User: The target is a bacterial Gcp-like domain-containing protein.

Target sequence: MKNLIVDATRDKIFLTLIVSENIYTCTHENSKINFEKLMILINDFLKVNSSTLDQINIIYVNRGPGSFAGIRNSLATIKALFLTKKINYYCFSFEDFKGFKEVKYEEVPSLCEKFKIKKNLINPIYLS

Starting minibinder: NSDEIIKIVLDQFKEVEKLLVKYALKNSSKKKKKKVRKFFKKLIKAFKKNDKKSAKNVRKVLSQ

Folding the sequences together gives this model.
């Protein structure tokens, strides 16, 4: 099973791919161009790691707080993927994981399960 | 300058839609491509409808 974590809320765009026990990461600048190109960034990241979008089981996307443009564009991308390719997603915030500090992206799937984050649901978005 | 910010956001939504169709839906049916185009039309309309409430309107479309 392959899980993708997308975080466009921070000082960079962070992509993480979990393939069984293996963890792959990349980063990109948090720019207007890169928020627009998020689908390209994801596609290239998967390709470099011998993966395709159709192989992704679940996407975990950070809903914020953070970059308004990053949140808006990443949530729109992930929602559209769910509507068209039926790729399930979890919409998380690090603030959901009470009692856990300095959470690594590879820990996000288990923490979403532990804290019972609801599947395919976008909670209210804080746009600042 | 709110008009300039609005134009930037609308252009971003259009580019995101274009790239989704090109890279995620390359081999997908015309129905699926039309579905994503309708989704982004709703996002664009929700954002334009009220500058003071645009975040709330976009959130509504995303949460459905």
């Amino acid at each position: 099973m392959k899980n993708l974590i997308v975080d466009a809320t921070r000082d960079k765009i962070f992509l993480t791919l979990i393939v069984s026990e293996n963890i792959y990461t990349c980063t990109h600048e948090n720019s207007k161009i890169n928020f627009e190109k998020l689908m390209i960034l994801i596609n290239d990241f998967l390709k470099v790691n011998s993966s395709t979008l159709d192989q992704i089981n679940i996407i975990y996307v950070n809903r914020g707080p953070g970059s308004f443009a990053g949140i808006r564009n990443s949530l729109a991308t992930i929602k559209a993927l769910f509507l068209t390719k039926k790729i399930n997603y979890y919409c998380f915030s690090f603030e959901d994981f009470k009692g856990f500090k300095e959470v690594k992206y590879e820990e996000v799937p288990s923490l979403c399960e532990k804290f019972k984050i609801k599947k395919n649901l976008i909670n209210p978005i804080y746009l600042s | 300058n709110s008009d300039e910010i609005i134009k930037i956001v609308l252009d971003q939504f259009k580019e995101v839609e274009k790239l989704l169709v090109k890279y995620a839906l390359k081999n997908s049916s015309k129905k699926k491509k039309k579905k994503v185009r309708k989704f982004f039309k709703k996002l664009i309309k929700a954002f334009k409808k009220n500058d003071k409430k645009s975040a709330k309107n976009v959130r509504k479309v995303l949460s459905q």

Expert: Every structure and effect on binding here is a model's prediction, not an assay result.

User: Round one mutates binder Leu25 to Glu and Arg59 to Leu. Leu25 packs on target Thr84 and Lys85; Arg59 lies against target Pro124 and Ile125, hydrogen-bonding to the latter's backbone. Would you expect this to help engagement?

Expert: No, it should hinder it severely, and the starting design remains the incumbent. No reliable pose emerges. Charging a nonpolar loop contact or losing the hydrogen bond could be responsible.

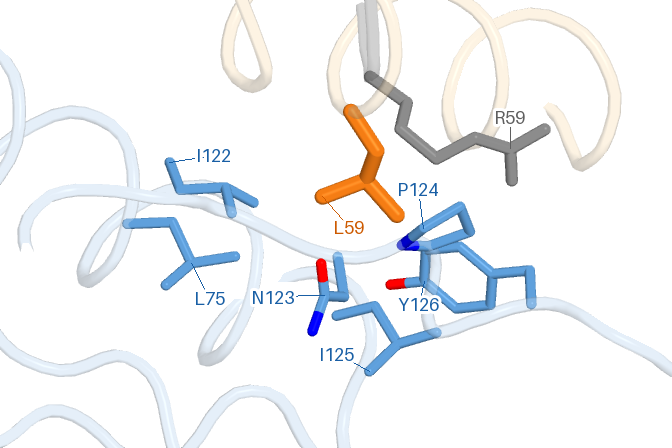
Arg59 to Leu near target Pro124 and Ile125, with old side chains gray, new ones orange and target residues blue. Each close-up shows one of several predicted models, with close polar atoms joined by dashes; the text goes by what most predictions agree on, which may be fewer bonds.

User: Next come Val16 to Ala, Arg59 to Val and Ser63 to Asn. Val16 packs on target Glu36 and Asn73; Ser63 grazes target Lys79 and Ile122. Would swapping in this variant improve our hit?

Expert: Yes, a predicted improvement, and it becomes the incumbent. Asn63 meets target Ile122 and hydrogen-bonds to its backbone, Val59 keeps the Pro124 contact, and Ala16 recedes. Binder Tyr23 also reaches target Asn43. The new bond may help, though no mutation is isolated.

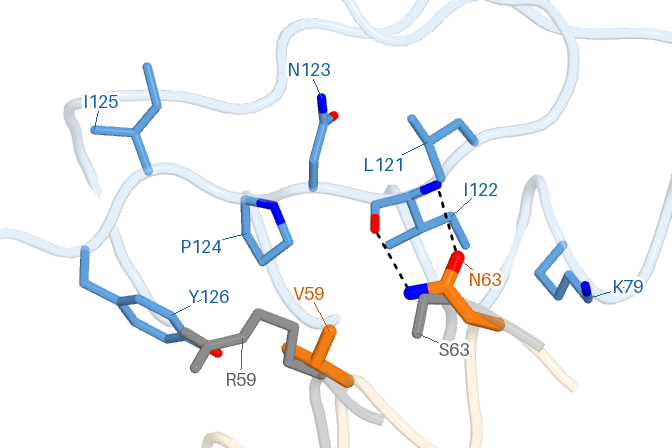
Arg59 to Val and Ser63 to Asn near target Ile122 and Pro124.

User: Gln64's backbone hydrogen-bonds to target Lys79. Does Gln64 to Ile improve binding?

Expert: No, it's predicted to be roughly neutral, so the incumbent stays. The bond survives, presumably because it needs no particular side chain.

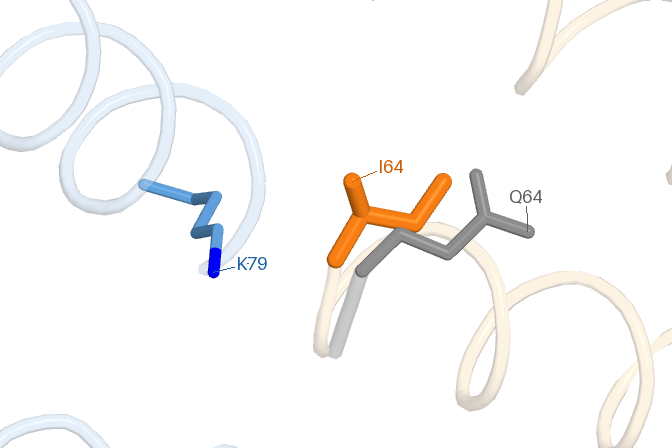
Gln64 to Ile beside target Lys79.

User: Glu15 touches target Glu36, Tyr23 touches target Ile40 and Asn43, and binder Lys32 hydrogen-bonds to target Thr84's backbone. Glu15 to Arg, Tyr23 to Ile and Lys32 to Arg: good idea or bad?

Expert: Bad idea; predicted binding drops. Arg15 forms a salt bridge with Glu36 and Arg32 keeps the bond. Ile23 adds target Met39, which binder Ala24 loses. Losing the aromatic ring may outweigh the new charge pair.

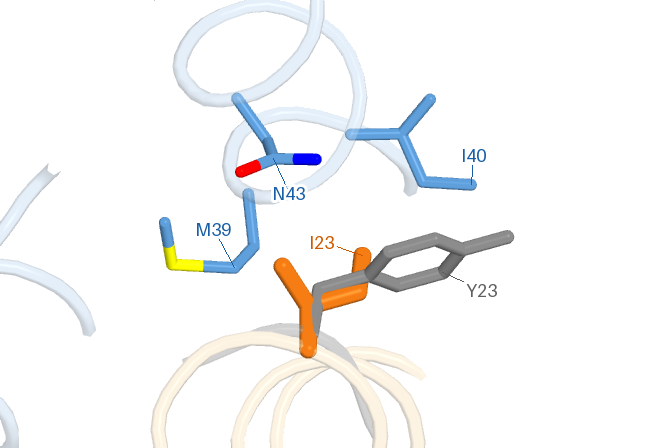
Tyr23 to Ile near target Met39, Ile40 and Asn43.

User: Lys35 hydrogen-bonds to target Leu83's backbone, near the like-charged Lys86. Leu62, in helix three, packs on target Leu75, Ala76 and Ile122. Should Lys35 to Gln with Leu62 to Val help engagement?

Expert: No, it should hinder it greatly. Gln35 keeps the bond without the repulsion, but Val62 loses Leu75 and Ala76 while leaning on target Lys79. Valine is probably too short for that nonpolar patch.

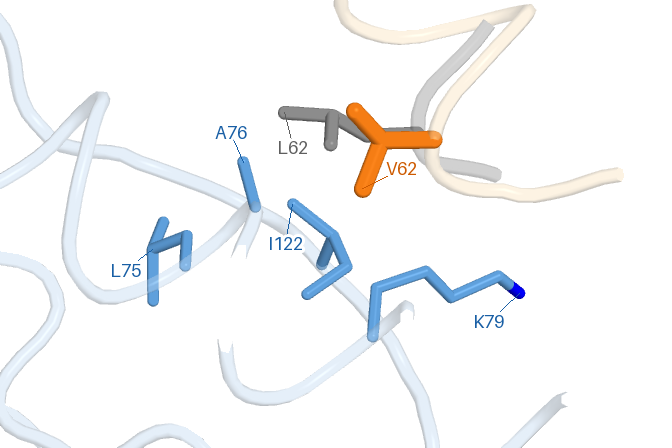
Leu62 to Val near target Leu75, Ala76, Lys79 and Ile122.

User: Ala16 only brushes target Glu36 and Asn73. Would Ala16 to Leu improve on the incumbent?

Expert: No, the prediction is a lateral change, and alanine stays. Leucine packs on both, but nonpolar bulk probably earns little against these polar neighbors.

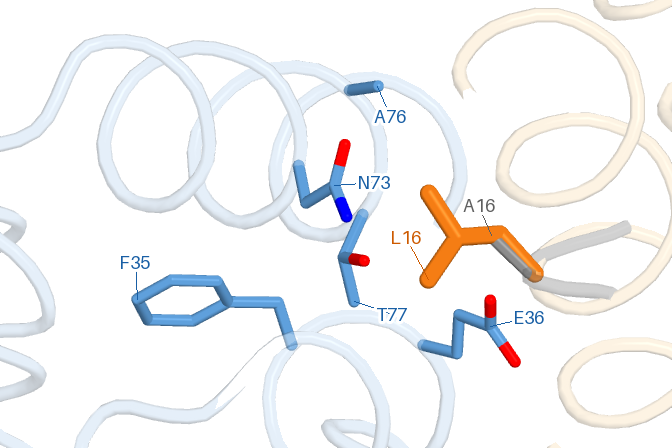
Ala16 to Leu near target Glu36 and Asn73.

User: Do Tyr23 to Met, Lys56 to Arg and Leu62 to Ala improve binding? Lys56 has no lasting contact; Tyr23 rests on target Ile40, and Leu62 on target Leu75, Ala76 and Ile122.

Expert: No, predicted binding is much worse, with no dependable pose. Removing the ring and most of the leucine plausibly weakens two separate patches.

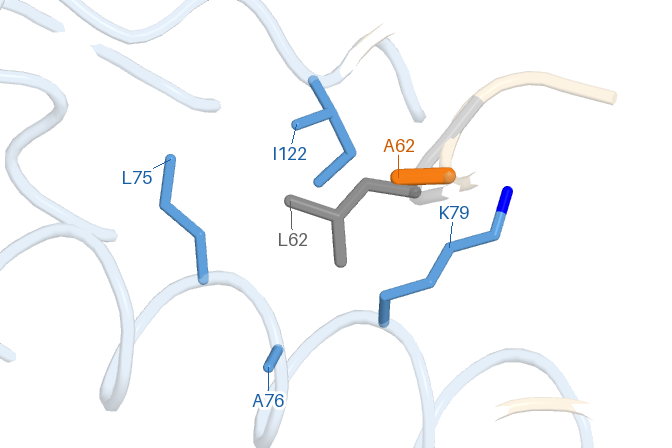
Leu62 to Ala near target Leu75, Ala76 and Ile122.

User: Leu25 covers target Thr84 and Lys85, while binder Leu43 skims target Ala76. Are Leu25 to Ile and Leu43 to Ile a good idea?

Expert: A bad one; computed affinity falls sharply. Ile25 loses Lys85, Ile43 still skims Ala76, and binder Leu62 loses target Leu75. Both isomers are hydrophobic, so shape likely matters: isoleucine branches closer to the backbone.

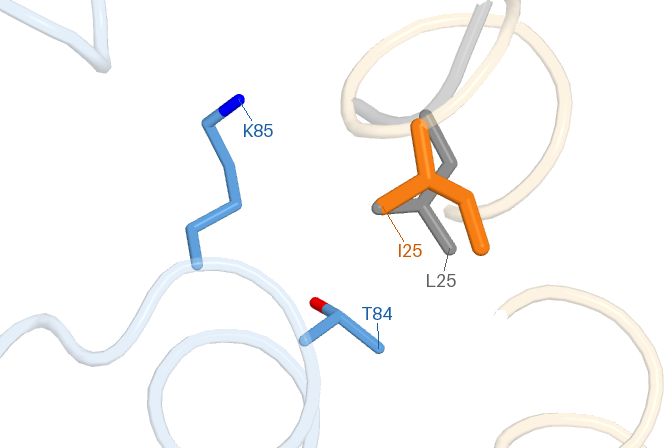
Leu25 to Ile beside target Thr84 and Lys85.

User: Ile8 packs on target Lys32, Val9 on target Arg72, and Leu25 on target Thr84 and Lys85. Would you expect Ile8 to Asp, Val9 to Tyr and Leu25 to Asn to help?

Expert: No, they should badly hinder engagement, and the model finds no convincing placement. Two nonpolar contacts turn polar and a third grows bulky; any could be the cause.

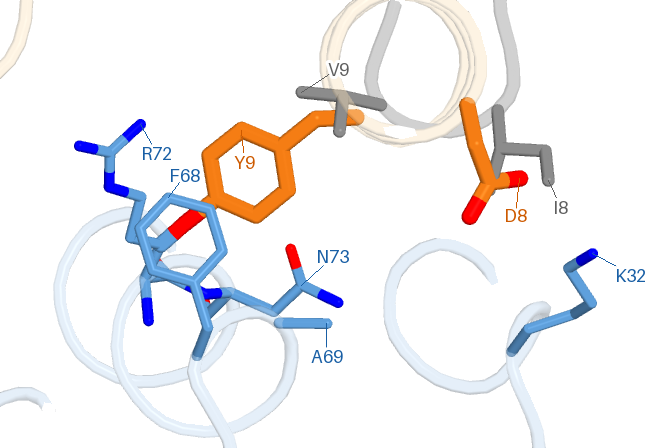
Ile8 to Asp and Val9 to Tyr near target Lys32 and Arg72.

User: Phe39, in helix two, sits against target Ala76, Lys79, Ala80 and Leu83. Would Phe39 to His improve our hit?

Expert: No, it's a major predicted setback, leaving no trustworthy pose. This lone mutation suggests that the alanines, the leucine and lysine's aliphatic stem want a hydrophobic ring, and histidine is too small or polar.

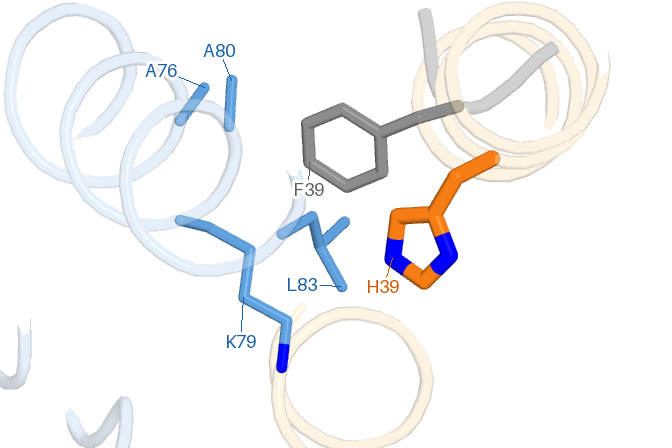
Phe39 to His among target Ala76, Lys79, Ala80 and Leu83.

User: Ile8 touches target Lys32, Ala24 touches target Met39, and Lys35 bonds to target Leu83. Do Ile8 to Thr, Ala24 to Gln and Lys35 to Pro improve binding?

Expert: No, modelled binding is far worse, and the pose is uncertain. Proline may disrupt helix two, and glutamine may crowd alanine's spot.

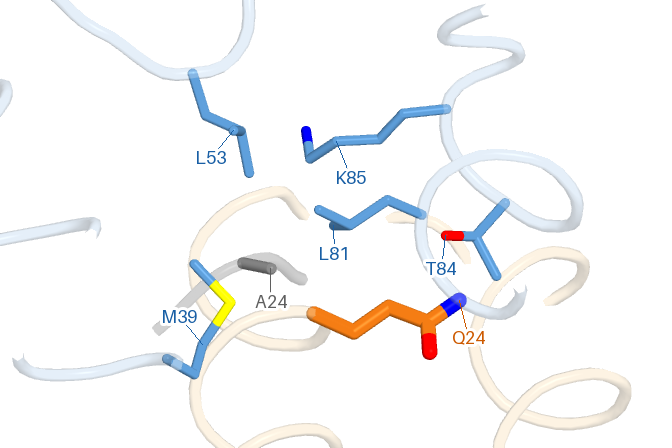
Ala24 to Gln, overlaid on the earlier pose, near target Met39, Leu81 and Lys85.

User: Ile8 to Val, Leu19 to Phe and Tyr23 to Ile: good or bad for binding? The old residues contact target Lys32, Lys37 and Ile40, and Ile40 and Asn43, respectively.

Expert: Bad; predicted binding drops steeply. Val8 keeps its contact, Phe19 adds target Glu36, and Ile23 adds target Met39, but binder Leu62 loses target Leu75. The added bulk or missing tyrosine may shift the fit.

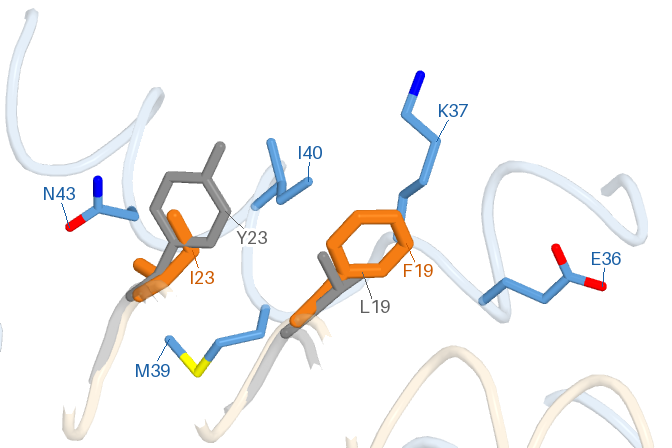
Leu19 to Phe and Tyr23 to Ile near target Glu36, Met39 and Ile40.

User: Leu19 packs on target Lys37 and Ile40, and Leu20 on target Met39, Thr77, Ala80 and Leu81. Should Leu19 to Gly with Leu20 to Val help engagement?

Expert: Yes, it should, and this becomes the incumbent. Gly19 just grazes Met39, while Val20 retains Met39 and Ala80. Fewer contacts don't explain the gain; perhaps smaller residues let helix one seat better.

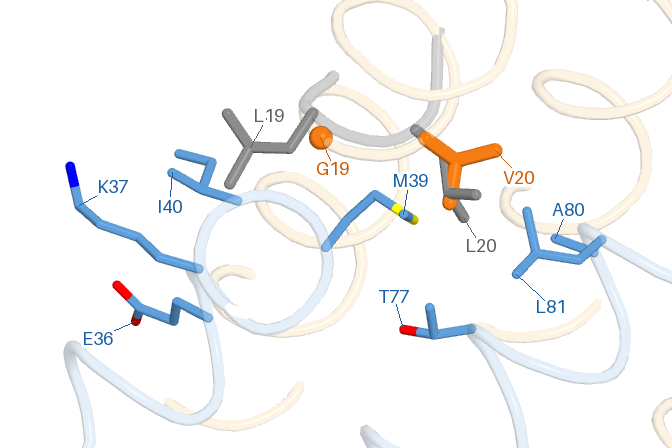
Leu19 to Gly and Leu20 to Val near target Met39, Ile40 and Ala80.

User: Ser28, in the loop after helix one, makes no consistent contact. Would Ser28 to Glu improve on the incumbent?

Expert: Yes, a predicted improvement, and it carries forward. Glu28 forms a salt bridge with target Lys85, which likely outweighs repulsion from nearby target Asp54. Helix two also adjusts, with binder Val36 moving from target Thr84 to Ala80.

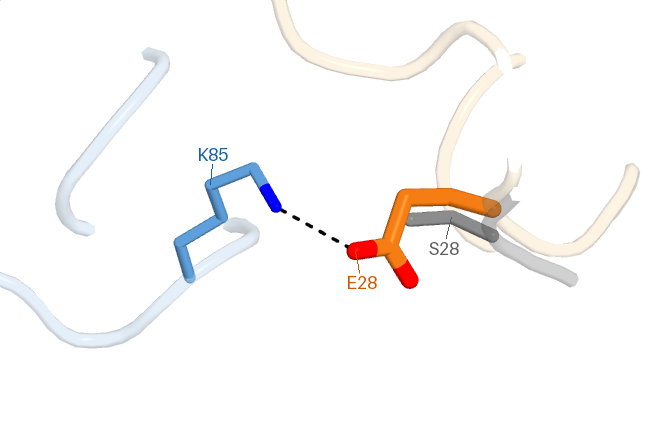
Ser28 to Glu beside target Lys85.

User: Glu15 touches target Glu36, Val20 now touches target Thr77 and Ala80, and Leu62 touches target Ala76 and Ile122. Do Glu15 to Trp, Val20 to His and Leu62 to Lys improve binding?

Expert: No, predicted binding is much worse, without a credible pose. Polar or charged groups at 20 and 62 probably suit those largely nonpolar surfaces poorly, though tryptophan could contribute.

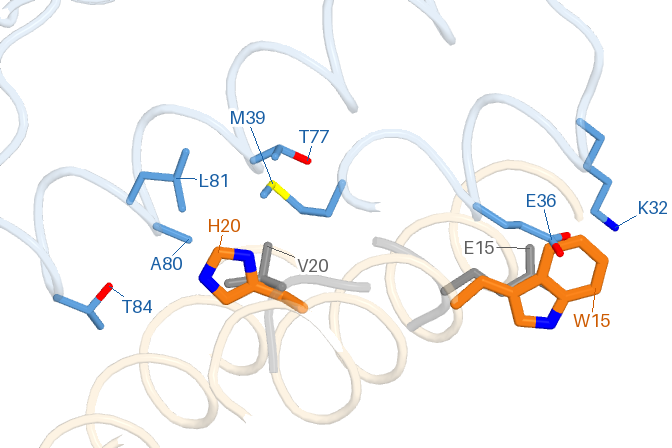
Glu15 to Trp and Val20 to His, overlaid on the earlier pose, near target Glu36, Thr77 and Ala80.

User: Ala24 meets target Met39, Glu28 pairs with target Lys85, and Leu43 skims target Ala76. Are Ala24 to Ile, Glu28 to Asn and Leu43 to Met a good idea?

Expert: No, expected affinity falls heavily. Ile24 additionally reaches target Leu53, Leu81 and Lys85, and Met43 stays peripheral. But the salt bridge disappears and binder Leu25 loses Lys85, suggesting that the loop's grip matters more than extra packing.

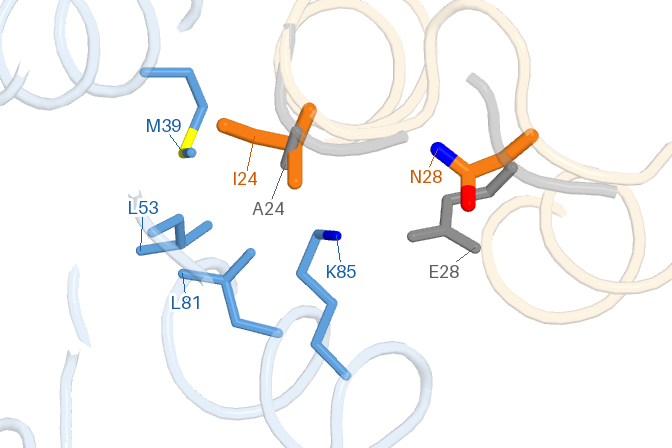
Ala24 to Ile and Glu28 to Asn near target Met39, Leu53, Leu81 and Lys85.

User: Tyr23 packs on target Ile40, and its backbone hydrogen-bonds to target Asn43. Would you expect Tyr23 to Asp to help?

Expert: No, it should hinder engagement severely. The binder adopts another pose, where Asp23 has no stable contact. A short, charged side chain probably cannot replace a ring against isoleucine.

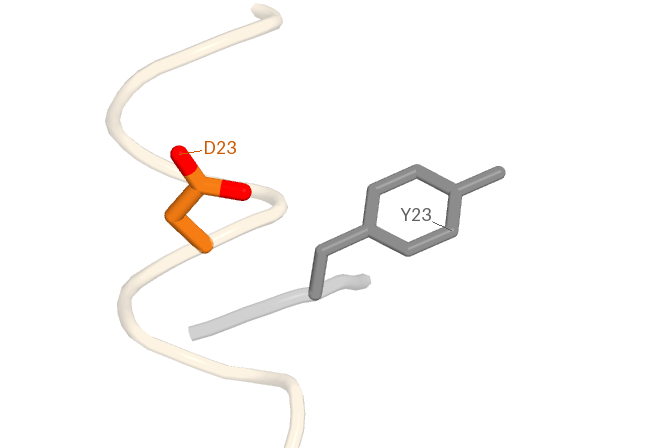
Tyr23 to Asp, with the old binder overlaid on the new pose and no target residue close enough to draw.

User: Which design comes out best, and what does this target want?

Expert: The best carries Val16 to Ala, Leu19 to Gly, Leu20 to Val, Ser28 to Glu, Arg59 to Val and Ser63 to Asn. It is predicted to bind far better than the start, with a confidently modelled interface.

Final sequence: NSDEIIKIVLDQFKEAEKGVVKYALKNESKKKKKKVRKFFKKLIKAFKKNDKKSAKNVVKVLNQ

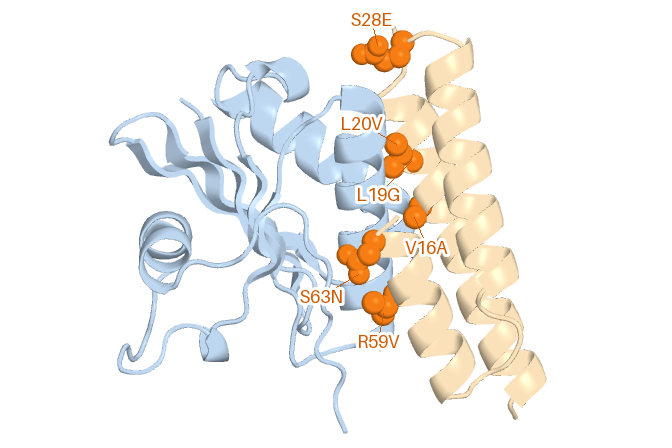
The final complex, with the target pale blue, the binder pale orange and mutated side chains as orange spheres.

The predictions favor a hydrophobic ring at binder position 39, against target Ala76, Lys79, Ala80 and Leu83, tyrosine at 23 on target Ile40, and an acid at 28 facing target Lys85. Single mutations support each.

Less certainly, since these change only in combination, they favor leucine at 25 by target Thr84 and Lys85, leucine at 62 by target Ala76 and Ile122, small residues at 19, 20 and 24, valine at 59, and asparagine at 63 bonding to target Ile122's backbone. Positions 16 and 64 appear tolerant.

They disfavor polar replacements at the nonpolar anchors, shortening Leu62, and assuming that more contacts mean a better fit.